The starting design is a 113-residue nanobody (VHH) with no well-defined position on its target, a bacterial RelE-like cytotoxic translational repressor from a toxin-antitoxin system. All structures and changes in binding described here are predictions, not measurements.

Target sequence: MAYTSTVKYAPMSLVEMPEFTERAEELLSEEQCYELLTHIAQNPECGDVMPGTGGVRKLRWALAGKGKRGGARVIYYYHDRHMPILLITMYPKSAKRDLSQAEKNELKKLMPVLVTTYKSRRRGER

Starting nanobody: EVQLVESGGGVVQPGGSLRLSCVASRIFAYLTTYAWYRQTPGNQRDWLATIEIDGSTKYADSVKGRFTVSRDNAKNTVYLQMNSLRPEDTALYYCRDRIFDYWGQGTLVTVSS

Modelled complex:
Amino acid sequence: MAYTSTVKYAPMSLVEMPEFTERAEELLSEEQCYELLTHIAQNPECGDVMPGTGGVRKLRWALAGKGKRGGARVIYYYHDRHMPILLITMYPKSAKRDLSQAEKNELKKLMPVLVTTYKSRRRGER
Amino acid sequence: EVQLVESGGGVVQPGGSLRLSCVASRIFAYLTTYAWYRQTPGNQRDWLATIEIDGSTKYADSVKGRFTVSRDNAKNTVYLQMNSLRPEDTALYYCRDRIFDYWGQGTLVTVSS
Repeated sequence: MAYTSTVKYAPMSLVEMPEFTERAEELLSEEQCYELLTHIAQNPECGDVMPGTGGVRKLRWALAGKGKRGGARVIYYYHDRHMPILLITMYPKSAKRDLSQAEKNELKKLMPVLVTTYKSRRRGER
Repeated sequence: EVQLVESGGGVVQPGGSLRLSCVASRIFAYLTTYAWYRQTPGNQRDWLATIEIDGSTKYADSVKGRFTVSRDNAKNTVYLQMNSLRPEDTALYYCRDRIFDYWGQGTLVTVSS
């Protein structure tokens, strides 16, 4: 029997990692941050999966009012609807920063462990 | 290879205060959960406090209200502020990375008059 079901979802919960919060305060107004977070919460798969990271995504985000040449890269993790989206870091496009292979390898090791950690903490789980 | 280094232990009088530090040297050290433990001779390590990735904290009843765990991610450092110290708090204090299960070497706290 084929499973064909439509499930109505609320926007995803978000958790800001400390580095993300610091970078977002440096790069975004409160209004810009709200727009970004709302977009990700409503569209958890909007960023592209970065190979070698265990499913970490990179989103290109245009910064309105920043001369339009500016943009940001948002690094985040979406596993499934049973845990919050983890906002890992962000950086301006002008930094031209890619994660090093070492950083990608660390994320790959960390993501499965973080999934277990966050799921075990949720209300209604033992 | 040592990944966590505790410091700040020493001798203090009852009622005194100490602040312990734990410096982590890993890439993405801010993406883990840290905990503090202590051990007296002949006993197992006792859990004291945990600080999660999101900054939330938990404490053992024996230290709640007296000890505060915090973290400074810019310095990759976790702290244990210990107030109202008692002779019973004399122990070797350990920092632990709970995700990768790394332990420091410990720092000694002695509470005596």

Residues are numbered sequentially along each chain, without an antibody numbering scheme. Each candidate is made from the baseline, the best design up to that point, and compared with it.

## Candidate 1: I27->L/Y30->I

This variant carries two CDR1 mutations, I27->L/Y30->I, and is predicted to be a weaker binder than the baseline. One rearranges an aliphatic side chain, and the other removes an aromatic ring and its hydroxyl. Neither design settles on the target, so the loss cannot be traced to a contact.

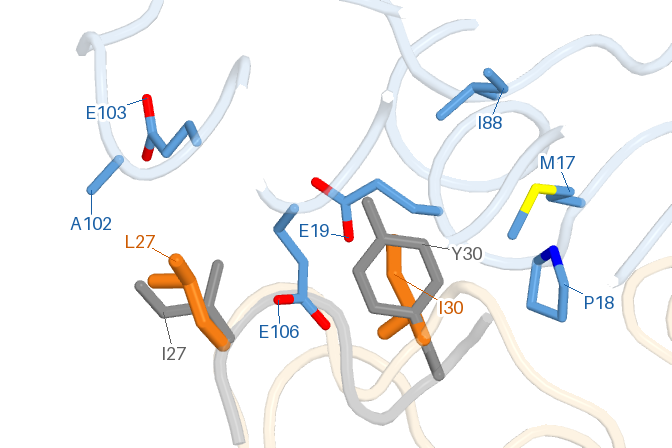
Binder mutations I27->L/Y30->I, with old side chains in gray, new ones in orange and target residues, including M17, E19, I88 and E103, in blue. Dashes in these pictures mark polar contacts in a single prediction; the text counts only contacts that most of the models share.

## Candidate 2: I27->V/F28->L

The predicted effect of I27->V/F28->L on target engagement is negligible. Both CDR1 side chains shrink while staying hydrophobic. The placement is still uncertain, so this tie says little about what either position needs in a formed interface.

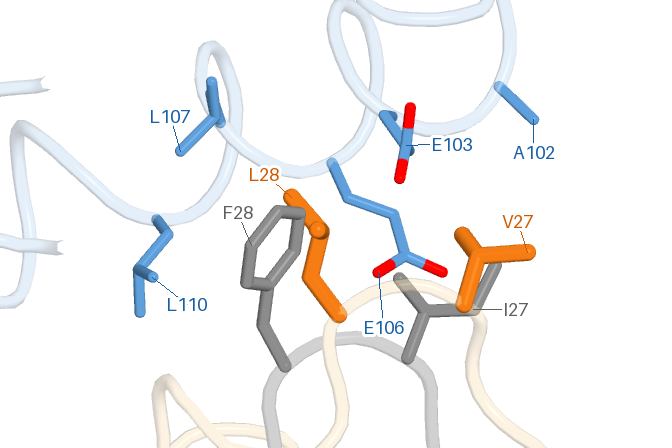
I27->V/F28->L, drawn with target residues E103, E106, L107 and L110.

## Candidate 3: I27->A/S56->N

The binder with I27->A/S56->N is a weaker predicted hit than the baseline. It loses most of a hydrophobic side chain in CDR1 and gains an amide in CDR2. No reliable pose emerges to show which matters.

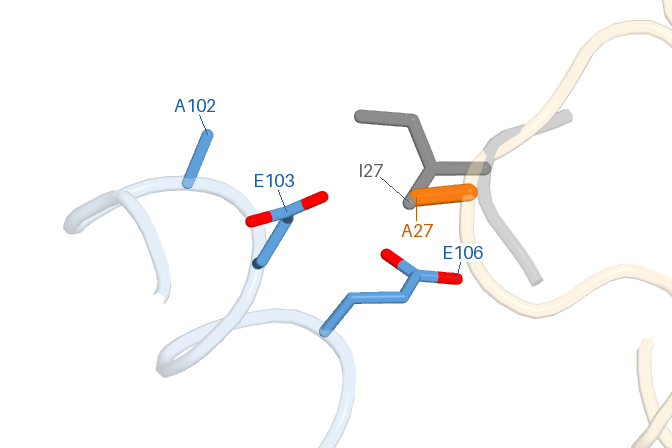
I27->A, drawn with target residues A102, E103 and E106.

## Candidate 4: Y30->F

Between the baseline and the Y30->F variant, neither is predicted to bind better. The CDR1 ring stays and only its hydroxyl goes. That appears to cost nothing, though the comparison is between two poorly placed designs.

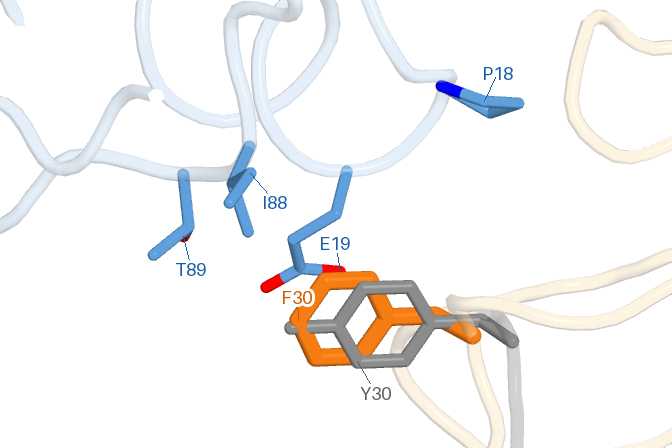
Y30->F, drawn with target residues P18, E19, I88 and T89.

## Candidate 5: L31->F/I53->Y

Built from the baseline with L31->F/I53->Y, this variant is expected to bind more weakly. It replaces aliphatic side chains with aromatic ones in CDR1 and CDR2. The added bulk does not anchor the nanobody, and the two mutations cannot be judged separately.

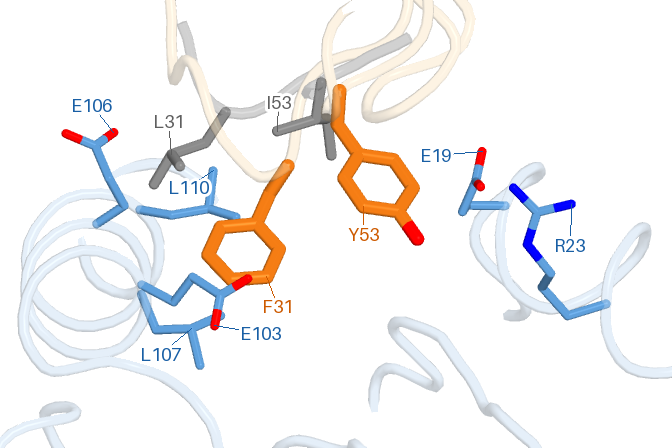
L31->F/I53->Y, with the old binder laid onto the new pose and target residues including E19, R23, E106 and L110.

## Candidate 6: I27->L/T33->N

With I27->L/T33->N, both in CDR1, modelled engagement is comparable to the baseline. The nanobody still has no settled position. Since I27->L also appears in candidate 1, that earlier loss may owe more to Y30->I, although the different partner mutations leave this uncertain.

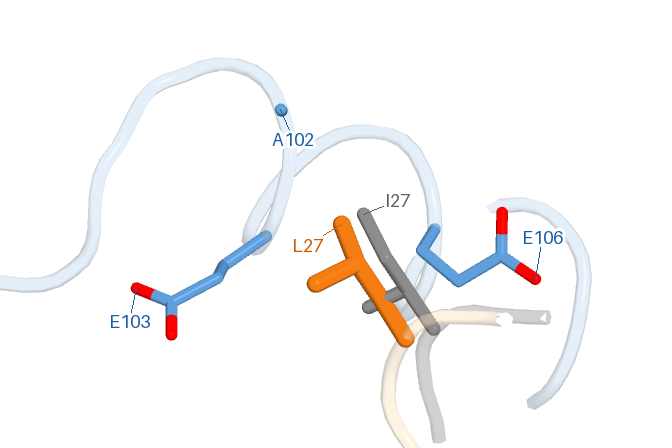
I27->L, drawn with target residues A102, E103 and E106.

## Candidate 7: T32->S/I53->Y

The binder with T32->S/I53->Y is a far stronger predicted hit, and it becomes the baseline. The nanobody now has a defined pose. In CDR2, Y53 lies against L114 and T117 on the target's C-terminal helix, where a broad ring can cover nonpolar surface. In CDR1, S32 only grazes the target's L110.

The rest of the interface also comes into view. CDR1 meets the target's E103 and E106 and reaches across to M17 and I88, CDR3 rests on the helix around L110, and CDR2 extends to R121. I53->Y gave no such gain alongside L31->F, so its value seems to depend on the CDR1 side chains around it. Credit here belongs to the pair.

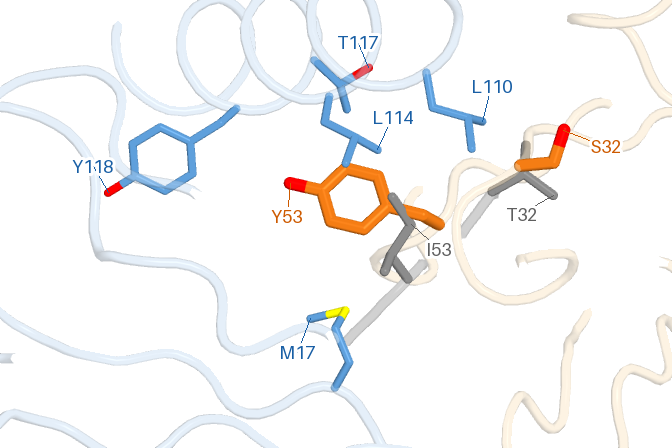
T32->S/I53->Y, drawn with target residues M17, L110, L114, T117 and Y118.

## Candidate 8: R26->S

Of the baseline and the R26->S variant, the baseline is by far the better predicted binder. R26, in CDR1, lies against the target's E106 and forms a salt bridge with it. Serine has neither the reach nor the charge to do this, and the whole pose becomes uncertain. As this is a lone mutation, the arginine clearly matters to the model, probably as an anchor at the acidic end of the site.

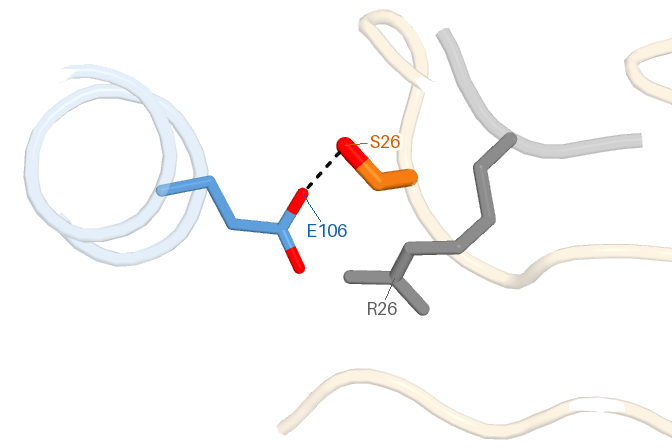
R26->S, drawn with the target's E106.

## Candidate 9: D54->L/I99->L

The D54->L/I99->L variant is computed to be the weaker binder. In CDR2, D54 forms a salt bridge with the target's R121, which L54 trades for packing against Y118. In CDR3, I99 covers the target's K109, L110 and V113, whereas L99 keeps only V113.

Contacts shift elsewhere too. The binder's F28 picks up E106, its Y53 picks up L86, and its Y30 gains P18 but leaves I88. These additions apparently do not repay the lost charge pair and packing, though the cost cannot be divided between the mutations.

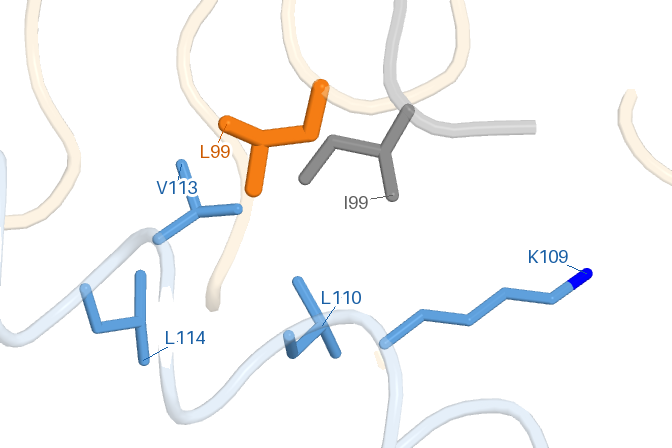
I99->L, drawn with target residues K109, L110, V113 and L114.

## Candidate 10: F100->L

F100->L leaves predicted engagement about level, and the baseline stays. In CDR3, F100 contacts the target's E106, K109 and L110. Leucine keeps the first two, which offer nonpolar stems beneath their charged tips, and gives up L110. Meanwhile the binder's F28 gains the target's L99, which may offset that loss. An aromatic ring seems dispensable at position 100.

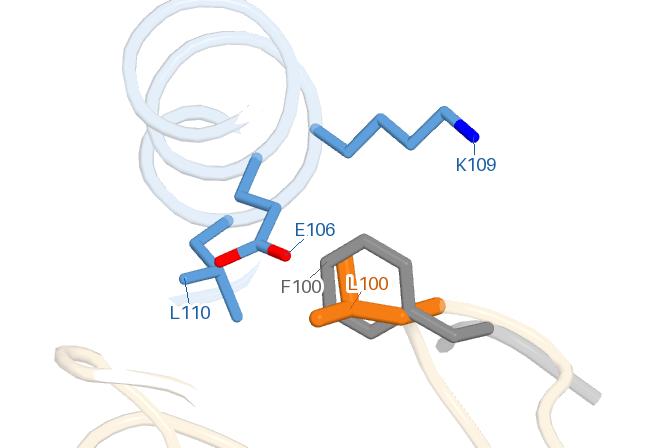
F100->L, drawn with target residues E106, K109 and L110.

## Candidate 11: Y53->N

The binder with Y53->N is a weaker predicted hit than the baseline. Tyrosine spans the target's L114 and T117, while the smaller, polar asparagine reaches only L114. The binder's D54 moves into contact with T117, but its E52 loses that residue and its Y30 loses I88. This single mutation suggests that the ring both covers the helix and helps keep the other contacts seated.

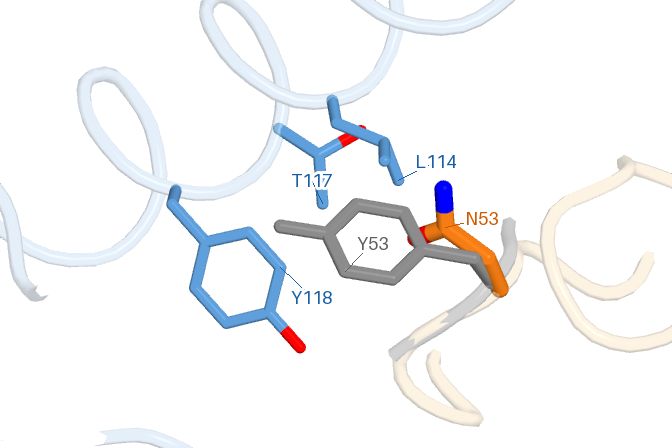
Y53->N, drawn with target residues L114, T117 and Y118.

## Candidate 12: I27->H/I99->Y

Set against the I27->H/I99->Y variant, the baseline is predicted to bind much better. In the baseline, I27 rests on the target's E103 and I99 fits against K109, L110 and V113. With rings at both positions, the nanobody can no longer be placed reliably. Tyrosine may be too large for the space against the helix, but the histidine could also be responsible.

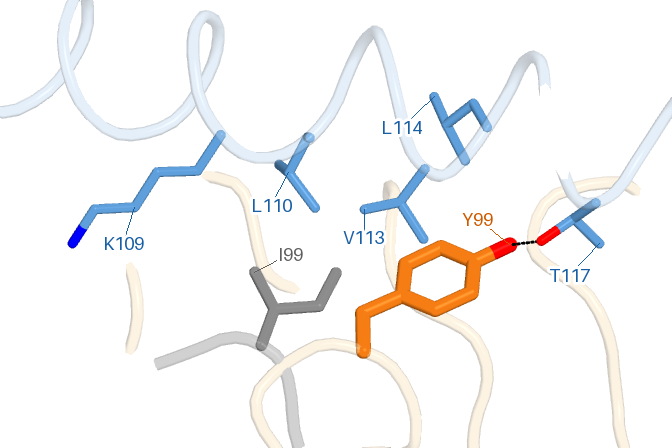
I99->Y, drawn with target residues K109, L110, V113, L114 and T117.

## Candidate 13: I99->V

The I99->V variant is predicted to be the stronger binder and becomes the baseline. Valine keeps isoleucine's contacts with the target's K109, L110 and V113 despite being one carbon smaller. In CDR1, L31 also gains a contact with the target's I88.

A plausible reading is that a compact, beta-branched side chain lets the nanobody settle closer. That fits the poorer predictions with leucine and tyrosine here, although each came with a second mutation.

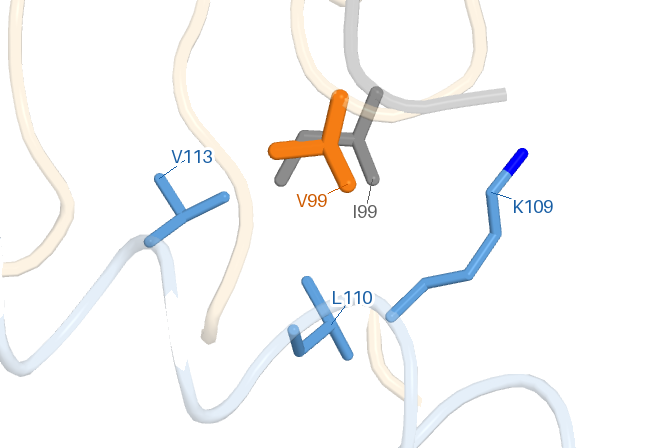
I99->V, drawn with target residues K109, L110 and V113.

## Candidate 14: Y30->L/S32->L

With Y30->L/S32->L, predicted engagement falls far below the baseline. The binder's Y30 packs against the target's M17, E19 and I88, and hydrogen-bonds to the backbone of I88 in a strand. Leucine lacks both the flat ring and the hydroxyl. At position 32, a serine that just brushes the target's L110 gives way to a much larger side chain. The defined pose disappears, which could reflect a lost anchor, crowding or both.

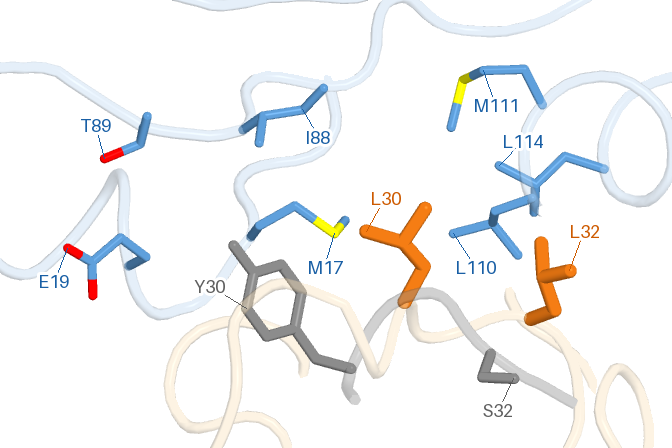
Y30->L/S32->L, drawn with target residues including M17, E19, I88, L110 and L114.

## Candidate 15: L31->Y/S56->Q

The binder with L31->Y/S56->Q is a much weaker predicted hit and has no dependable pose. In the baseline, L31 sits among the target's M17, I88 and L110, a hydrophobic cluster well suited to leucine, while S56 makes only glancing contact with R121.

Crowding by tyrosine is a reasonable suspect, and it would agree with the decline in candidate 5, which put phenylalanine here. Neither ring was tried alone, however, and the longer glutamine may contribute.

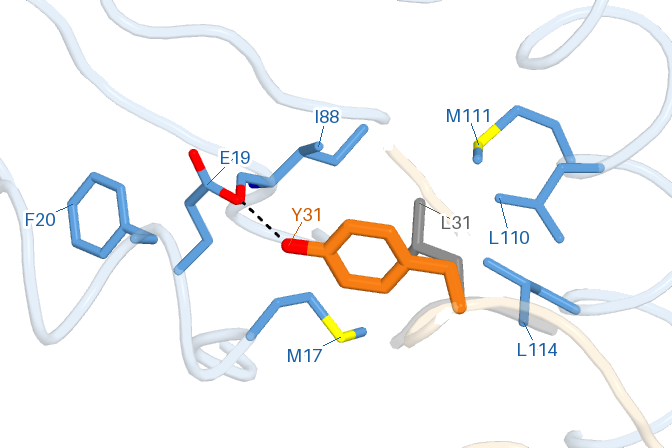
L31->Y, drawn with target residues including M17, F20, I88, L110 and L114.

## Candidate 16: T33->S/F100->L

Of the baseline and the T33->S/F100->L variant, the variant is the better predicted binder, and both mutations are kept. In CDR1, T33 skims the target's V113, while S33 makes no consistent contact. L100 again holds the target's E106 and K109 and releases L110. The binder's Y53 now also reaches M17.

Two smaller side chains may allow a slight reseating that benefits Y53. F100->L alone was roughly neutral, which points toward T33->S or the combination, but that comparison preceded I99->V and does not settle the credit.

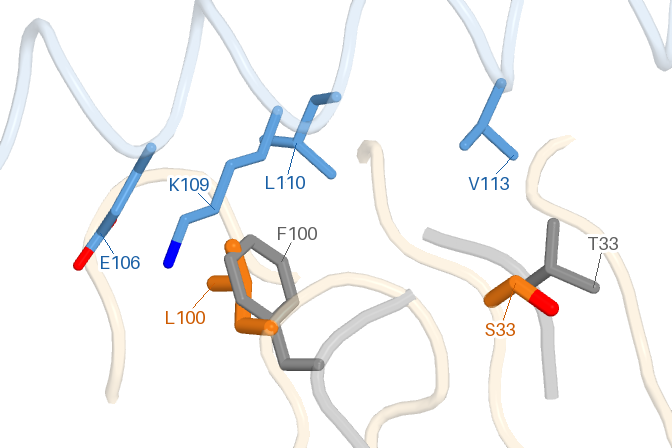
T33->S/F100->L, drawn with target residues E106, K109, L110 and V113.

## The final design and what the target favors

Candidate 16 is the best design overall. It carries T32->S/T33->S/I53->Y/I99->V/F100->L, has a confidently modelled interface and is predicted to bind far better than the start.

Final nanobody: EVQLVESGGGVVQPGGSLRLSCVASRIFAYLSSYAWYRQTPGNQRDWLATIEYDGSTKYADSVKGRFTVSRDNAKNTVYLQMNSLRPEDTALYYCRDRVLDYWGQGTLVTVSS

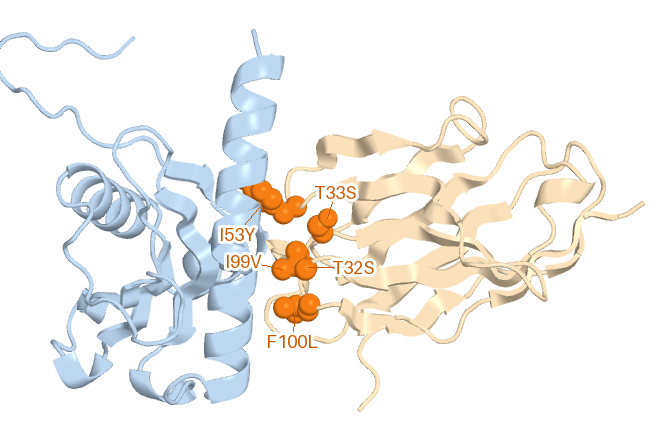
The whole final complex, with the target in pale blue, the binder in pale orange and side chains that differ from the start as orange spheres.

The predictions favor a binder that covers the target's helix from E103 to R121 and reaches across to M17 and I88, with a hydrophobic center and complementary charges at the ends. On the binder, that means an arginine at 26 for the target's E106 and, on less direct evidence, an aspartate at 54 for R121.

In the center, the favored design has tyrosine at 53 over the target's M17, L114 and T117, and tyrosine at 30 to pack on I88 and hydrogen-bond to its backbone. Leucine at 31 fills the M17, I88 and L110 cluster, while F28 covers the target's I88, L99 and L107. In CDR3, compact valine suits position 99, against K109, L110 and V113, and leucine suffices at 100. Small serines accompany the gains at 32 and 33. The binder's I27, E52 and framework N73 complete the interface, on the target's E103, T117 and P18 respectively.

The clearest things to avoid are replacing R26 or Y53 with a short polar residue. Paired mutations also argue, less firmly, against rings at 31 or 99, bulk at 32, and leucine in place of Y30 or D54. Once the main anchors are in place, the predictions favor trimming the side chains around them over adding hydrophobic bulk.